Q: A tryptophan stands out on a greasy helical stretch of this target, a nuclear transport factor 2 family protein from an unclassified Marinobacter. How does a minibinder meet it?

Target: MTVHSFNGHDATTNQQLSLLQEFMNLFNTIQAKRIGPLDAVYHPDVKFQDPFVTIQTRPELARYLEAAYHNVLSCRFQFGDPVLSGNAAYLPWLMTVCHKRLRGGDPIVVEGVSYLRDCDGRIIWHRDYFDAGQLVYENIPVLGAVVRWLRRHAG

Starting binder: DDDSDEELDGDVKFLLAQLEQTAKEFIAALGESSDDPDDKALFEDAAEKLDERIEELKEDKEEGADLNLTRAIVRFLIRRLQKLIRALRRRQ

A model of the two together, with the target as the first chain:
Amino acid sequence: MTVHSFNGHDATTNQQLSLLQEFMNLFNTIQAKRIGPLDAVYHPDVKFQDPFVTIQTRPELARYLEAAYHNVLSCRFQFGDPVLSGNAAYLPWLMTVCHKRLRGGDPIVVEGVSYLRDCDGRIIWHRDYFDAGQLVYENIPVLGAVVRWLRRHAG
Amino acid sequence: DDDSDEELDGDVKFLLAQLEQTAKEFIAALGESSDDPDDKALFEDAAEKLDERIEELKEDKEEGADLNLTRAIVRFLIRRLQKLIRALRRRQ
Repeated sequence: MTVHSFNGHDATTNQQLSLLQEFMNLFNTIQAKRIGPLDAVYHPDVKFQDPFVTIQTRPELARYLEAAYHNVLSCRFQFGDPVLSGNAAYLPWLMTVCHKRLRGGDPIVVEGVSYLRDCDGRIIWHRDYFDAGQLVYENIPVLGAVVRWLRRHAG
Repeated sequence: DDDSDEELDGDVKFLLAQLEQTAKEFIAALGESSDDPDDKALFEDAAEKLDERIEELKEDKEEGADLNLTRAIVRFLIRRLQKLIRALRRRQ
């Protein structure tokens, strides 16, 4: 029984892993029109960035997430193993999302990484890296057809 | 906050006008790119679906439900169409 593996390690690392678990739980419980409490996960002064926006402060992040998930029919993250360095974490994920304004609600799979930095036991910097083109291309399949036509005629 | 929402709404309105202009250029570039009837059918279908999508984005803007996503989609489409226009024109 290895009941104390965390107790035998750096307490800061254990706190960081606990914060990451709360982060993952928060984003796997987001439903349309329902955002969990951000206070336990995010620092009040958090800066957030994704391919679409840069957001400053926790109240603004809450408003952004509420708007972003307004038309989401379902969203599920499969998180991979984080890579930790100091107060930073790289957390890979696979998101499966159904959004009524994208592909008529058909599932879209997006691979990405969250870069997270913590301060005082809460996330103060959050940047999501993913190919926004993958998301938007699937929204207009006919542009994909033109891209494929161009690739065939690249010579 | 009301001022911020109004600014975002104005940004999206401006970008939708830019998207419409860019779409006209894209459709013109498609028409110039091939005389092959199968290609023309593909391009006509693409143009029709692009116009339908632009009308949907205008409706989304009027509903105001997720203006940040709408803005992101419109900005991304403009950039992708411009890139495609350049690629289509280089073949001539």

A: The binder's second and third helices surround that tryptophan, the target's W149. All structures and binding effects here are predictions from modelled interfaces, not measurements. Each round edits the best design so far and is compared with it.

Q: What's the verdict on A46V with A65D?

A: Favourable: predicted binding improves, and both edits stay. In helix 2, alanine only grazes the target's V142 and V146, whereas the larger valine nestles against them. Loop residue 65 trades the target's H70 for a salt bridge to its R101, while the binder's E63 loses its own. Either edit could be responsible.

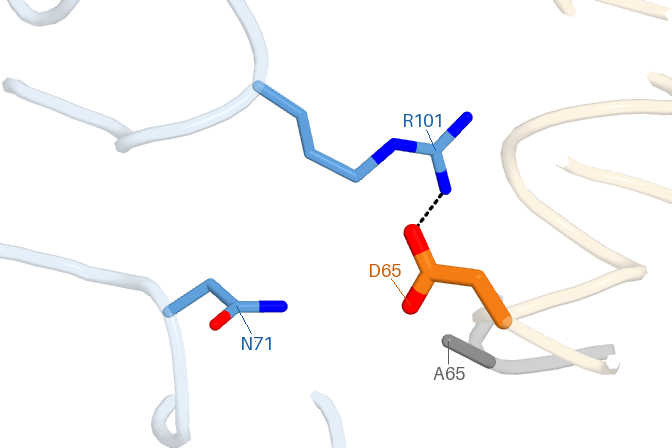
A65D near target N71 and R101, with the old binder overlaid on the new pose (old side chain gray, new orange, target blue). Each close-up shows one of several predicted models, with close polar atoms joined by dashes; some don't hold up in repeat predictions, and the text doesn't count them.

Q: Verdict on F26I with R71M?

A: Strongly detrimental, with no credible complex predicted. F26, in helix 1, rests on the target's L143 and V146, and isoleucine may fill that space poorly. In helix 3, methionine cannot reproduce R71's hydrogen bond to the target's F52 backbone.

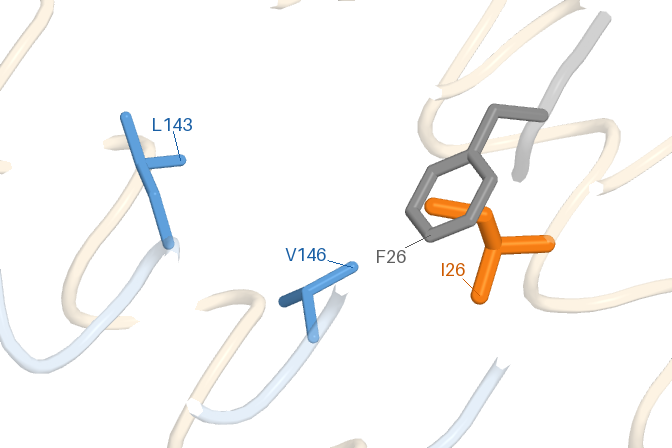
F26I beside target L143 and V146.

Q: Should I expect F26V with R53L to boost binding?

A: No, expect a steep decline, with no reliable placement. Valine shrinks the same hydrophobic contact further. R53, in helix 2, touches the target's I140 and hydrogen-bonds to its N139, a bond leucine's side chain cannot make.

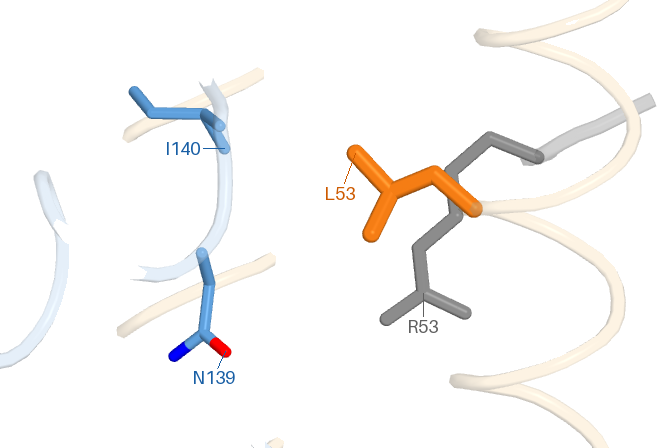
R53L beside target N139 and I140.

Q: Can S33A with L77D be regarded as beneficial?

A: No, the pair is predicted to be very detrimental, leaving the pose uncertain. S33, in helix 1, touches the target's W149, and L77, in helix 3, meets its I140. Putting a charge against that greasy residue seems costlier than losing serine's hydroxyl.

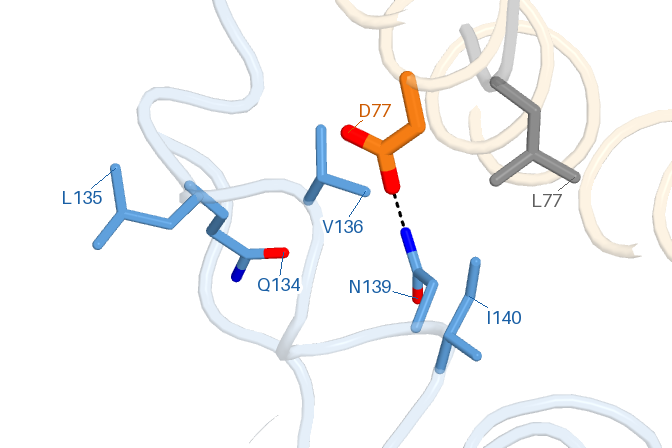
L77D among target Q134, L135, V136, N139 and I140.

Q: Does F26W with D65N compromise recognition of the target?

A: Yes, severely: no convincing complex is predicted. Tryptophan may be too bulky where F26 fits, and asparagine lacks the charge that pairs D65 with the target's R101.

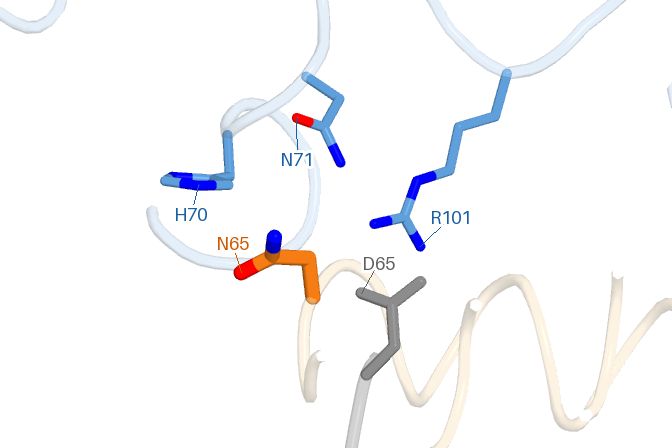
D65N near target H70, N71 and R101.

Q: What's the verdict on L81A with R91K?

A: Unfavourable, with far weaker predicted binding and no settled pose. In helix 3, L81 covers the target's L143, and R91 lies against its W149 and H153. Alanine removes hydrophobic bulk, while lysine lacks arginine's flat end, which suits aromatic rings.

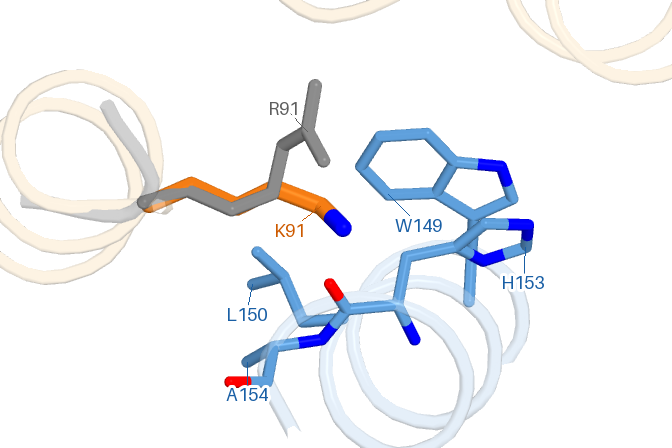
R91K, overlaid on the earlier pose, near target W149, L150, H153 and A154.

Q: Verdict on R53D with L69F?

A: Highly detrimental in the prediction, which offers no dependable complex. Aspartate reverses R53's charge and probably falls short of the target's N139 and I140. L69, in helix 3, leans on the target's R101, where a rigid ring may fit badly.

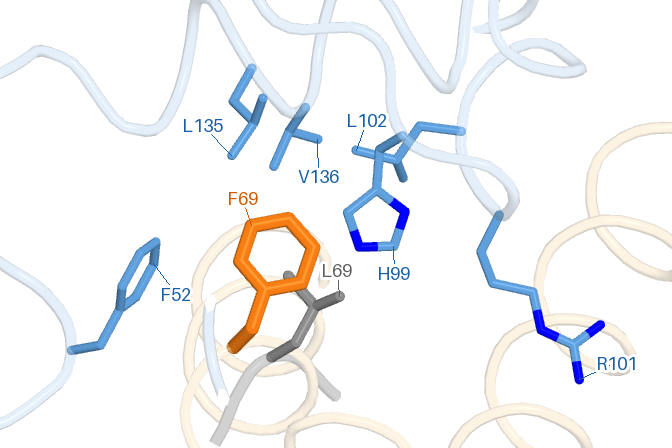
L69F among target F52, H99, R101, L102, L135 and V136.

Q: Should I expect R71I with L88V to boost binding?

A: No, expect essentially no change, so neither is kept. Isoleucine loses the bond to the target's F52 backbone, suggesting that it is dispensable. At position 88 in helix 3, the shorter valine keeps the target's L150 but lets go of W149.

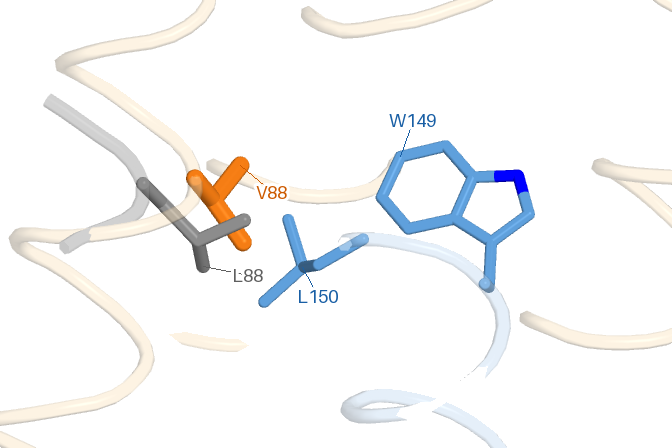
L88V beside target W149 and L150.

Q: Can K49R with L88R be regarded as beneficial?

A: No, predicted binding suffers greatly, and the placement is unresolved. K49, in helix 2, lies on the target's V142, and arginine keeps its charge. L88R looks more disruptive, bringing charge to the target's hydrophobic W149 and L150.

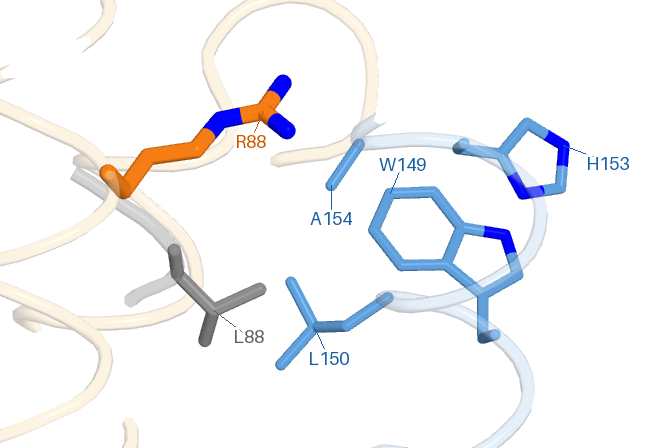
L88R, overlaid on the earlier pose, near target W149, L150, H153 and A154.

Q: Does I73M with F76E compromise recognition?

A: No, predicted recognition improves greatly, and both helix 3 edits stay. Flexible methionine keeps the target's V136 and exchanges N139 for hydrophobic L102. Glutamate retains only V136 from phenylalanine's contacts with the target's G133, V136 and Y137. Meanwhile, the binder's R53 gains a salt bridge to the target's E138, and its R80 bonds to that residue's backbone. These shifts may help, but neither edit can be credited alone.

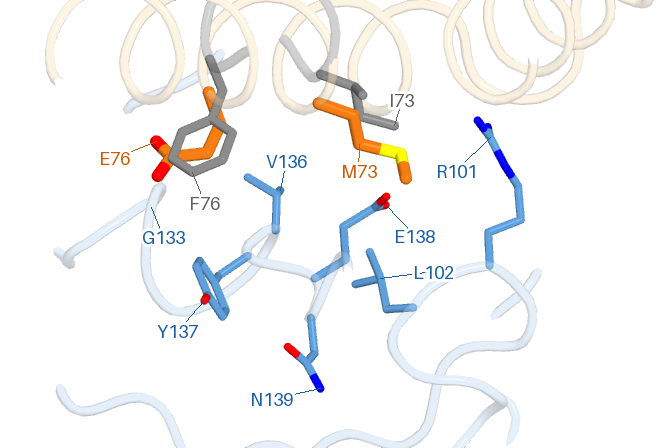
I73M and F76E among target R101, L102, G133, V136, Y137, E138 and N139.

Q: What's the verdict on D66E with L69W?

A: Unfavourable, with much weaker predicted binding. Loop residue 66 loses its backbone hydrogen bond to the target's R101. Tryptophan leaves the target's R101 and L102 for F52, perhaps because it outgrows leucine's space.

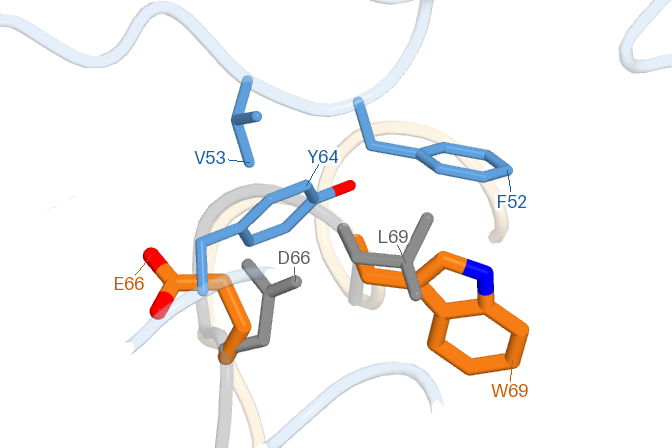
D66E and L69W near target F52, V53 and Y64, with the old binder overlaid on the new pose.

Q: Verdict on L30K with L77F?

A: Sharply detrimental, with no trustworthy pose predicted. Lysine puts charge where L30, in helix 1, covers the target's V146. L77 now only brushes the target's I140 and L143, but may lack room for a ring.

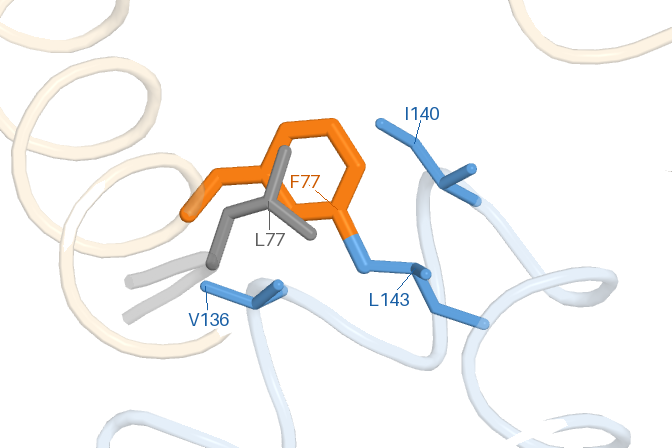
L77F beside target V136, I140 and L143.

Q: Should I expect K49F with R71V to boost binding?

A: No, expect a large decline and no well-defined complex. Phenylalanine replaces a flexible chain on the target's V142, and valine forfeits the bond to its F52. Since R71I tolerates that loss, suspicion leans toward K49F.

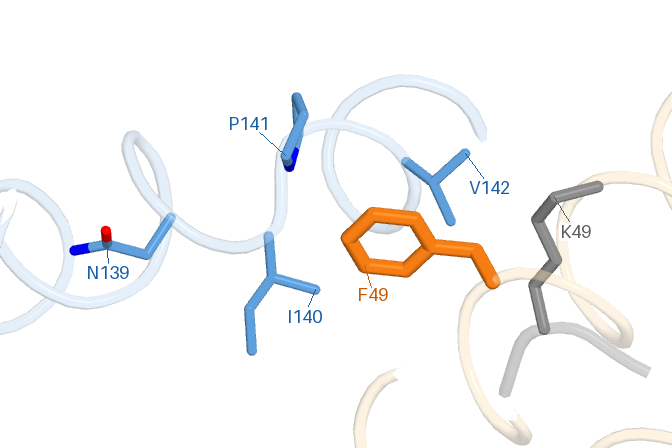
K49F near target N139, I140, P141 and V142.

Q: Can A72I with L77F be regarded as beneficial?

A: No, the predicted harm is large. In helix 3, isoleucine meets the target's F52 as alanine does, and phenylalanine presses against its I140 and L143. However, the binder's R53 and R80 lose their bonds to the target's E138, so the added bulk may shift the fit.

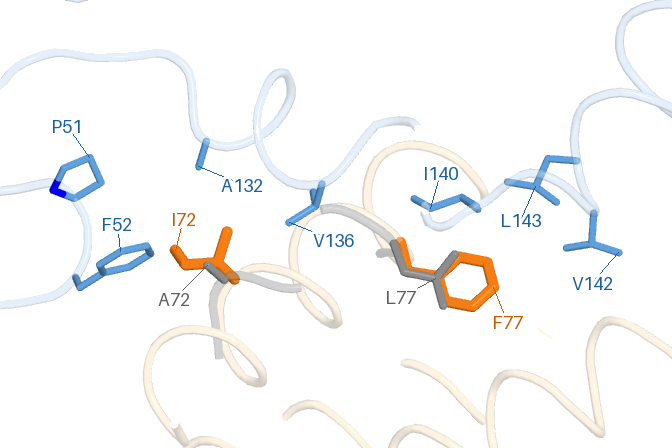
A72I and L77F among target P51, F52, A132, V136, I140, V142 and L143.

Q: Does L69M with R80I compromise recognition?

A: No, predicted recognition improves, and both stay. Methionine keeps the target's L102 and swaps R101 for H99, perhaps bending where rings cannot. In helix 3, I80 keeps the target's Y137 and adds V136, a plausible hydrophobic match. The bonds to the target's E138 vanish again, so they appear optional.

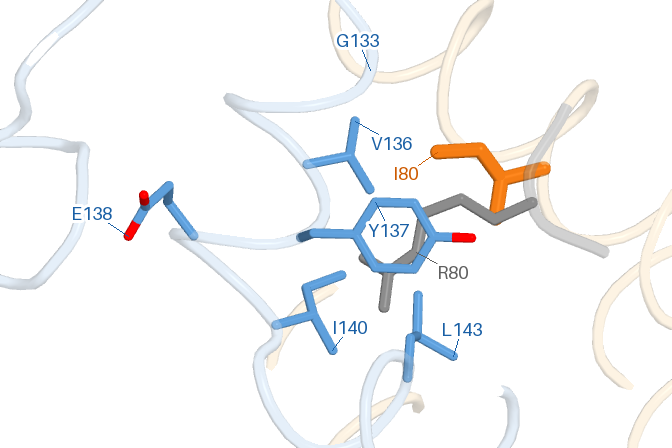
R80I among target G133, V136, Y137, E138, I140 and L143.

Q: Which design comes out best?

A: The one carrying A46V, A65D, L69M, I73M, F76E and R80I, with a confidently modelled interface and far better predicted binding than the start: DDDSDEELDGDVKFLLAQLEQTAKEFIAALGESSDDPDDKALFEDVAEKLDERIEELKEDKEEGDDLNMTRAMVRELIRILQKLIRALRRRQ

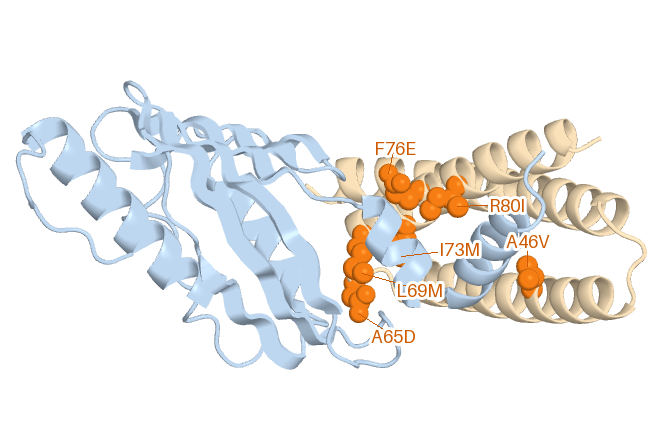
The final complex, with the target pale blue, the binder pale orange and changed side chains as orange spheres.

Q: What does this target want from a binder?

A: The predictions favor well-fitted hydrophobic side chains, though paired edits leave individual contributions uncertain. The binder's F26, L30 and V46 cover the target's V142, L143 and V146. Its D39, F43 and R91 flank the target's W149, with leucine or valine at 88 on L150. Flexible methionines at 69 and 73, with L77 and I80, suit the target's H99, L102 and the stretch from L135 to I140.

At the edges, they favor acidic D60 and D65 facing the target's R101, long-chained K49 and R53, and small A72. Glutamate at 76 is accommodated beside the target's A132. Avoid charge at binder positions 30, 77 and 88, aromatic rings at 49, 69 and 77, and resizing F26.